The target is a NIPSNAP domain-containing protein from Actinomycetota, possibly a single domain of it.

Target sequence: MATVQLRRYELVPDELDAFVAWFPRIVPVREKYGFRVLFAYLDREQNQFVWAVAHDGDFEAALEVYNASPERAAVFADQPKRVAEMHLSYVEPLVG

Starting nanobody, numbered sequentially along the chain: QVQLVESGGGLVQAGGSLRLSCAASGFGFSLSVVHWYRQAPGKEREWVAAIGKSGTLHHYADSVKGRFTISRDNAKNTVYLQMNSLKPEDTAVYYCNVEVFTRHTLLTQYWGQGTQVTVSA

Folding the sequences together gives this model.
Amino acid sequence: MATVQLRRYELVPDELDAFVAWFPRIVPVREKYGFRVLFAYLDREQNQFVWAVAHDGDFEAALEVYNASPERAAVFADQPKRVAEMHLSYVEPLVG
Amino acid sequence: QVQLVESGGGLVQAGGSLRLSCAASGFGFSLSVVHWYRQAPGKEREWVAAIGKSGTLHHYADSVKGRFTISRDNAKNTVYLQMNSLKPEDTAVYYCNVEVFTRHTLLTQYWGQGTQVTVSA
């Protein structure tokens, strides 16, 4: 059974457009390390970004491998802080 | 919150060694994955090395493999980069990057202010 993590970000003011331009670079790296991106939504009115990832194995072990990976490091190499707060939770899918 | 300080940089002749430190202080956290990056004048920042929580998972960029060793002392919340056989091409400002993570509350990633390493020919 897949583990699903919901990720809800409050973005730093005035960093929304730069974050949106950068975000697609992370998707193929997540996929390489066994994550599926289920959805990714931008709420411009609230300056928030909401997305979810799934993994079929040991989610936290896979996350550590992904976080320590050279590919992820390259994507983050020159990125300033664009996320003010993150709220992460493990969630159960009800529809879909 | 979390404060992150790099130290140990300096001027050294080619073939020499330096040990960099990245020390974290603050409340109620443990260091998770820690990365070292470097940025030479006029170049993009590049990744150097990474170490996982336990210290058993570590990776190096090809340009430093065999010369640099990343390690950690979790009792001191400190990560080290031992740099041996230094070359002029290693001249850069070195930064550590730490992501501190709890299951339901996340502090964002932290960058230090950097420590200068200069390797003379």

Every structure and every effect on binding described here comes from computation, not experiment.

## Mutant 1: T105K

If T105K is tested, it is predicted to come out level with the running best, which for now is the starting nanobody. That design has no reliable placement on the target, so its CDR3 residue T105 has no known partner. The new lysine only grazes target E60. Their charges are complementary, but no salt bridge appears, and the mutation is set aside.

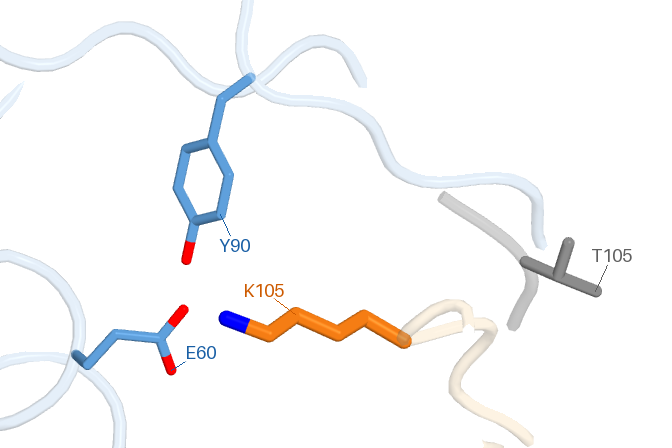
T105K near target E60 and Y90, with the old binder laid onto the new pose; in close-ups the old side chain is gray, the new one orange and the target's residues blue. The close-ups each come from a single predicted structure, whose polar contacts are dashed; a bond that most other predictions lack is treated as absent in the text.

## Mutant 2: T105K and L106P

Pairing T105K with L106P reads as a predicted loss for binding. Both lie in CDR3, where proline would restrict the backbone. Since T105K alone is neutral, the proline or the combination is probably responsible. Neither design docks convincingly, so contacts cannot tell us why, and the pair is dropped.

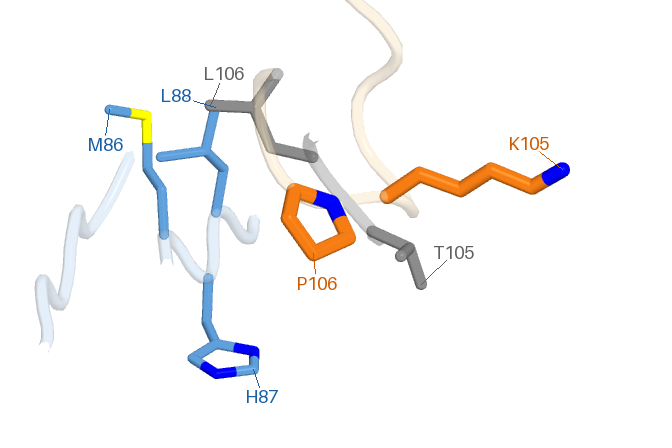
L106P and T105K, with target M86, H87 and L88.

## Mutant 3: K53P and T105K

The variant carrying K53P and T105K is expected to associate with the target less readily than the running best. It trades a flexible, positive CDR2 side chain for a rigid ring while adding a positive charge to CDR3. The placement remains uncertain and offers no explanation. Neither mutation is kept.

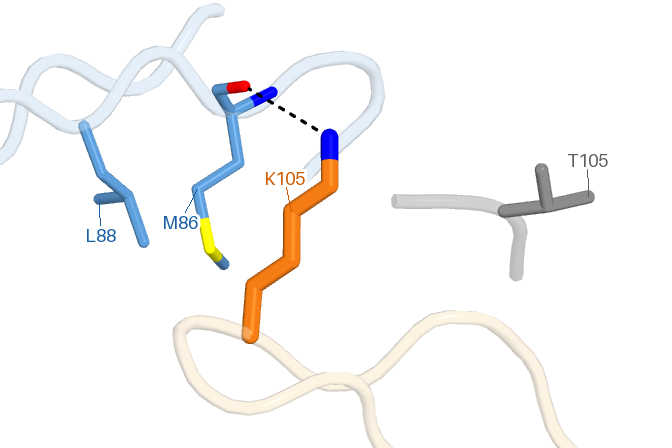
T105K near target M86 and L88, with the old binder laid onto the new pose.

## Mutant 4: T108E

The calculations indicate that T108E disfavors complex formation. A small, neutral CDR3 side chain becomes longer and negatively charged. With no trustworthy model of either complex, the loss cannot be traced to any target residue, and T108 stays.

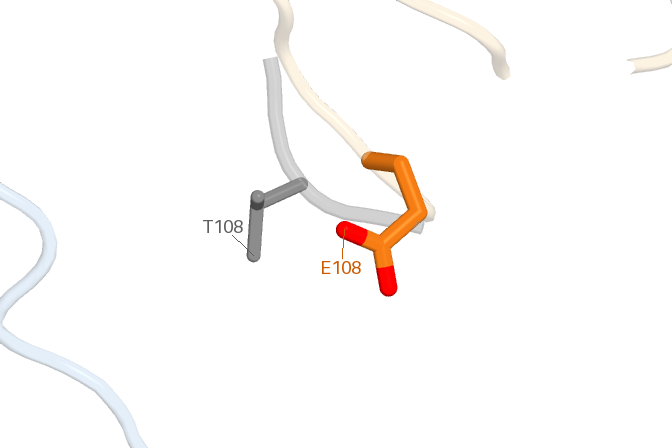
T108E, with the old binder laid onto the new pose and no target residue close enough to draw.

## Mutant 5: F101W

If F101W is tested, the model suggests it should finish even with the running best. Tryptophan offers a broader aromatic face and a hydrogen bond donor at this CDR3 position, but the nanobody still finds no definite way to sit on the target. F101 is retained.

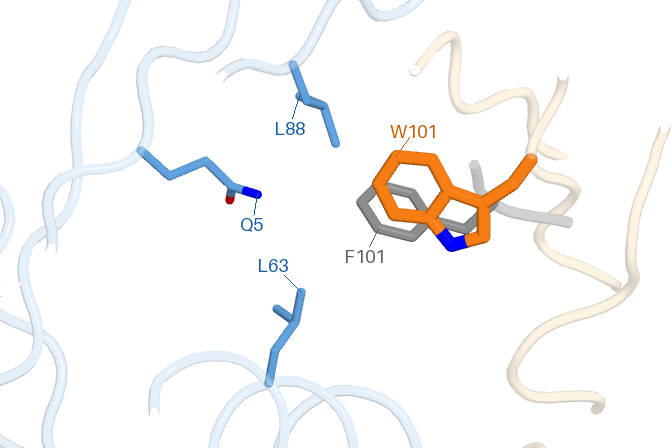
F101W, with target Q5, L63 and L88.

## Mutant 6: K53P

On its own, K53P amounts to a predicted loss for binding. This agrees with mutant 3 and shows that the CDR2 proline is unfavorable in the starting sequence even without T105K. Contacts are again too uncertain to give a cause, and the mutant is discarded.

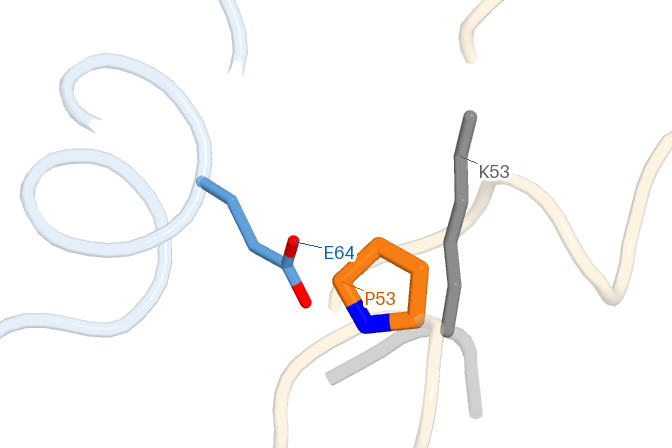
K53P, with target E64.

## Mutant 7: V33T

The V33T variant is expected to associate about as readily as the running best. Threonine resembles valine in size and branching, but brings a hydroxyl group to this CDR1 position. Neither version yields a dependable complex, so the result says little about the position's preferences. The starting design remains the running best.

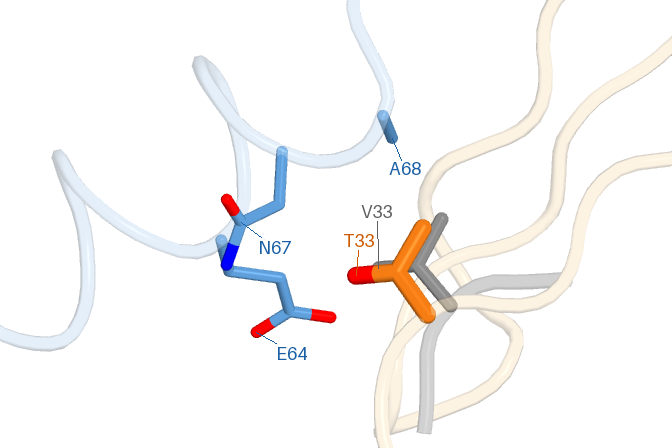
V33T, with target E64, N67 and A68.

## Mutant 8: K53P and L57V

The calculations indicate that K53P and L57V together favor complex formation. A credible binding arrangement now emerges, with CDR2 against a target helix. Binder P53 rests on target E64, and binder V57 lies against E64 and V65. Compact nonpolar side chains can suit such a surface, because the stem of a glutamate is itself hydrocarbon.

K53P alone is unfavorable, so adding L57V is what turns the result around. Valine at 57 is not tested without the proline, however, and the two may depend on each other. Both are carried forward in the new running best.

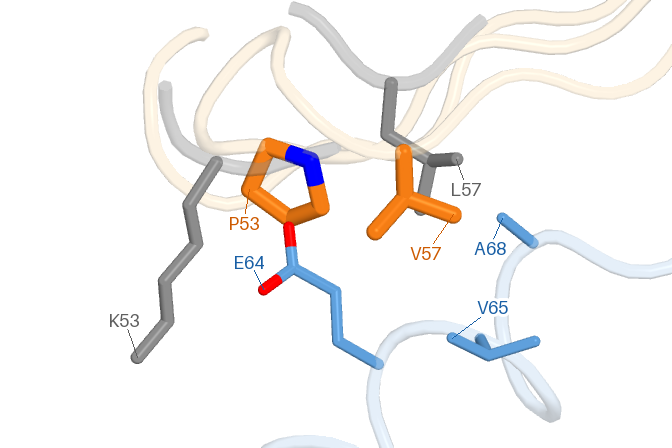
L57V and K53P, with target E64, V65 and A68.

## Mutant 9: T105K

If T105K is tested in this new background, it is predicted to fall far behind the running best. Binder T105 now leans on M86, in a target strand, and with lysine the complex loses its defined arrangement. A long, charged side chain plausibly fits poorly against this methionine. The same mutation may have been harmless in mutant 1 because there was no settled interface to disturb. T105 stays.

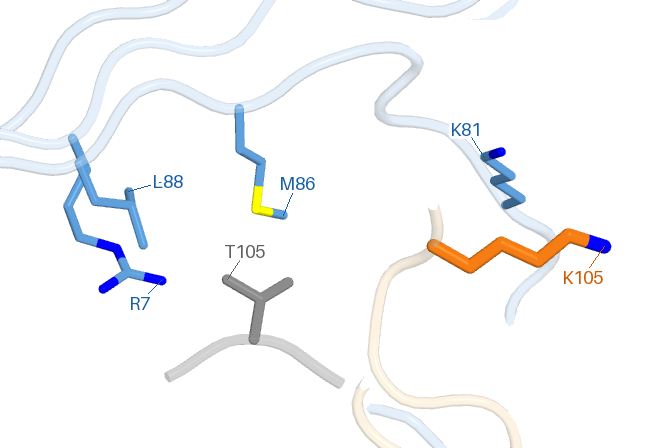
T105K near target R7, K81, M86 and L88, with the variant laid onto the earlier design's pose.

## Mutant 10: A50V

A50V registers as a large predicted loss for binding. Binder A50, in CDR2, just brushes A68 on the target helix, and the valine variant can no longer be placed reliably. A light contact might look like room to fill, but the result suggests that this spot cannot take a branched side chain. Alanine is kept.

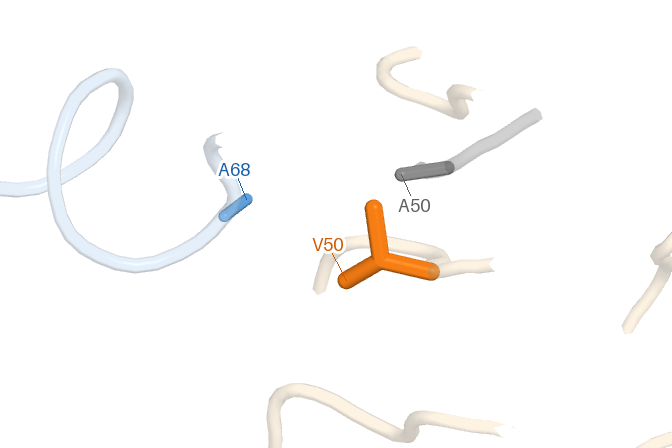
A50V, with target A68.

## Mutant 11: V33L and L106P

The variant with V33L and L106P is expected to associate more readily than the running best. In CDR1, V33 meets only target A68, whereas the longer leucine also reaches N67. In CDR3, L106 lies against target F76, whereas proline settles along V83, A84 and E85, at the start of a strand.

The whole nanobody shifts as well. Its framework R45 gains a salt bridge to target D78, its A50 closes onto A68, and its H58 comes against E64. In exchange, binder V57 leaves E64 and V65, and binder F101 leaves N67.

Neither mutation is tested alone, so the credit belongs to the pair. L106P also appears in the unfavorable mutant 2, a reminder that sequence context matters. Both mutations pass into the new running best.

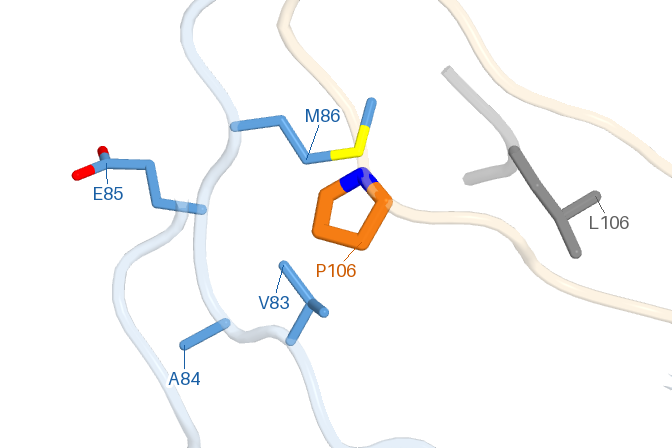
L106P beside target V83, A84, E85 and M86, with the old binder laid onto the new pose.

## Mutant 12: R103P

The calculations indicate that R103P strongly disfavors complex formation. Binder R103, in CDR3, hydrogen bonds to the backbone of target L88. Proline has no hydrogen to donate and only skims M86, H87 and L88.

The effects reach CDR2. Binder H58 loses target E64 and V65, and binder H59 loses target Y33. Binder P53 and V57 move against E64, and S54 gains a backbone hydrogen bond with it, but these evidently do not compensate. Either the missing bond to L88 or a distorted loop could be the cause. The mutation is rejected.

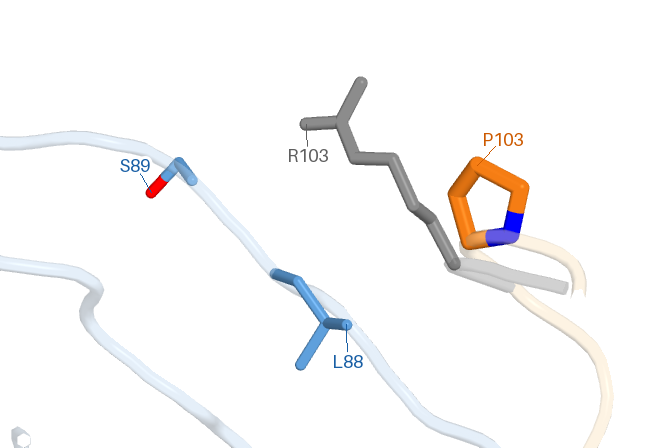
R103P, with target L88 and S89.

## Mutant 13: R103S

If R103S is tested, it is predicted to come out roughly level with the running best. Serine also gives up the hydrogen bond to target L88, keeping only a glancing contact with M86. That bond therefore seems dispensable, and the damage in mutant 12 more likely comes from the constraint proline puts on the backbone. With nothing gained, R103 stays.

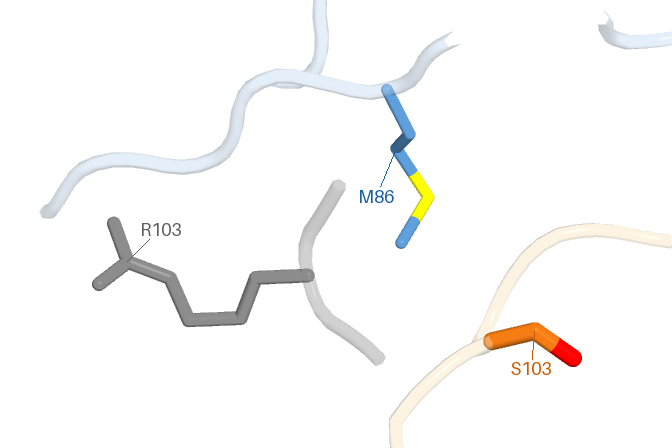
R103S near target M86, with the old binder laid onto the new pose.

## Mutant 14: H58T

H58T comes through as a large predicted loss for binding. The CDR2 histidine lies against target E64 and V65, while the shorter threonine makes no lasting contact. Neighboring H59 also loses target Y33. Binder P53 returns to E64, and V57 to E64 and V65, without rescuing the complex.

As in mutant 12, a poor result accompanies the loss of both histidines' contacts, which suggests that they help seat CDR2 on the helix. H58 is retained.

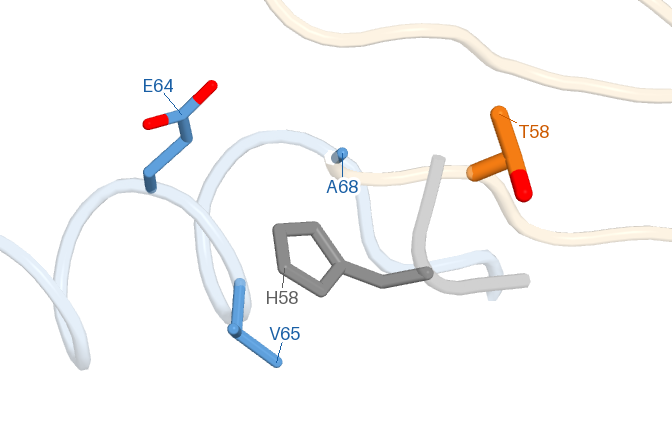
H58T, with target E64, V65 and A68.

## Mutant 15: L33S and H58M

The variant with L33S and H58M is expected to associate far less readily than the running best. Before the change, binder L33 covers target N67 and A68, and binder H58 covers E64 and V65. Afterward, no clear arrangement survives. Serine offers little nonpolar surface, and methionine lacks histidine's flat, polar ring. Either could be responsible, and both are dropped.

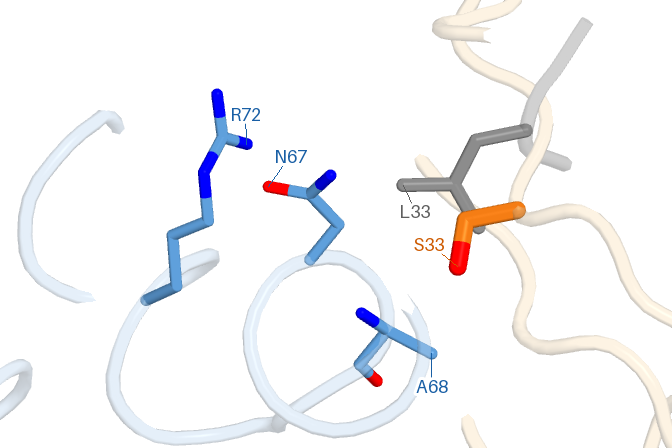
L33S, with target N67, A68 and R72.

## Mutant 16: T56R

The calculations indicate that T56R favors complex formation. Binder T56, in CDR2, simply rests against target E64, whereas arginine forms a salt bridge with it. Arginine's length and positive charge suit an acidic side chain projecting from a helix. Because this is the only mutation, the gain can be assigned to it, probably through the new charge pair. It joins the running best.

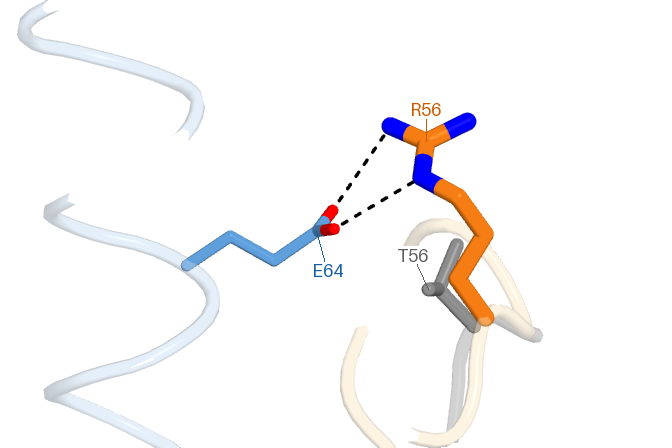
T56R, with target E64.

## Mutant 17: G28T and H58T

If G28T and H58T are tested together, they are predicted to land far behind the running best. Position 28, in CDR1, has no persistent target contact as either glycine or threonine. Binder H58 by now hydrogen bonds to target E64 as well as lying against E64 and V65, and threonine loses all of this.

The salt bridge from binder R56 to E64 also disappears, as does the contact between binder H59 and target Y33, while binder V57 moves onto E64. The resemblance to mutant 14 points to H58T, although a contribution from G28T cannot be excluded. Neither is kept.

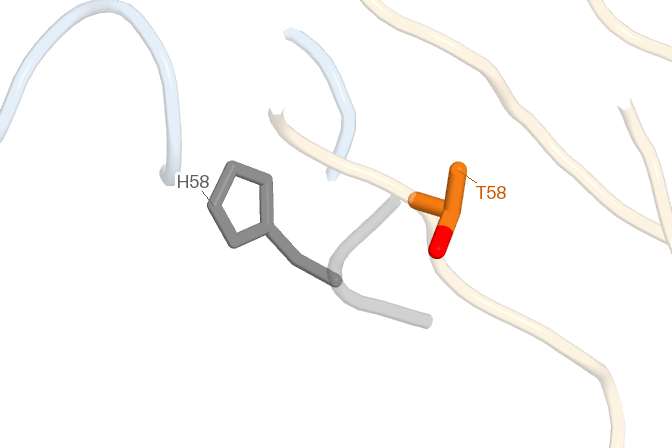
H58T, with the old binder laid onto the new pose and no target residue close enough to draw.

## What the target wants from a binder

The best design overall is mutant 16, which carries V33L, K53P, T56R, L57V and L106P. It is predicted to bind far better than the starting nanobody, and its interface is modelled with confidence.

Final sequence: QVQLVESGGGLVQAGGSLRLSCAASGFGFSLSLVHWYRQAPGKEREWVAAIGPSGRVHHYADSVKGRFTISRDNAKNTVYLQMNSLKPEDTAVYYCNVEVFTRHTPLTQYWGQGTQVTVSA

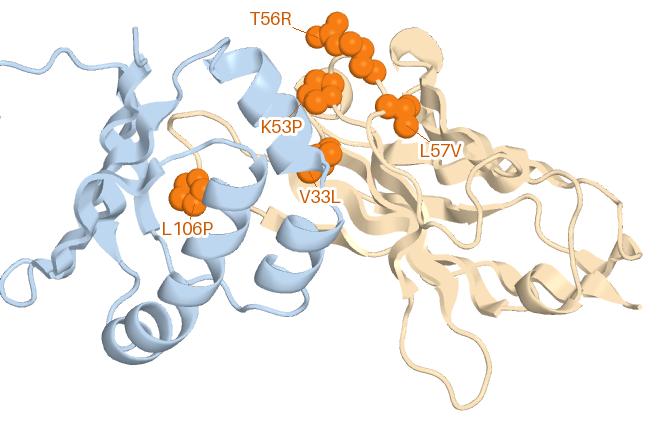
The whole final complex, with the target pale blue, the binder pale orange and the side chains that differ from the start as orange spheres.

Around target E64, the predictions favor positive charge and hydrogen bond donors in CDR2. Binder R56 supplies a salt bridge, while S54 and H58 supply hydrogen bonds. Histidine suits both 58 and 59: H58 lies against target E64 and V65, and H59 contacts target Y33, A68, S69 and P70 while hydrogen bonding to the backbone of V65. Binder P53 and V57 help as a pair, though neither remains a main contact.

Around target A68, the models favor closely fitted nonpolar groups: leucine at binder position 33, a small alanine at 50, and framework W47 against nearby target P70.

CDR3 covers the adjoining surface. Binder P106, adopted together with L33, lies along target V83 to M86. Binder L107 meets target F76, and Q109 hydrogen bonds to that residue's backbone. Salt bridges join binder R45 to target D78 and binder E99 to target R72, though no mutant tests them. Binder R103 ends up paired with target E60 and resting on L88 and Y90, yet serine is tolerated there in an earlier background.

Once the interface has formed, the predictions argue against threonine at binder position 58, valine at 50, proline at 103, lysine at 105, and L33S combined with H58M. They favor keeping the histidines seated on the helix, the fit at A68 snug, and a positive partner for E64.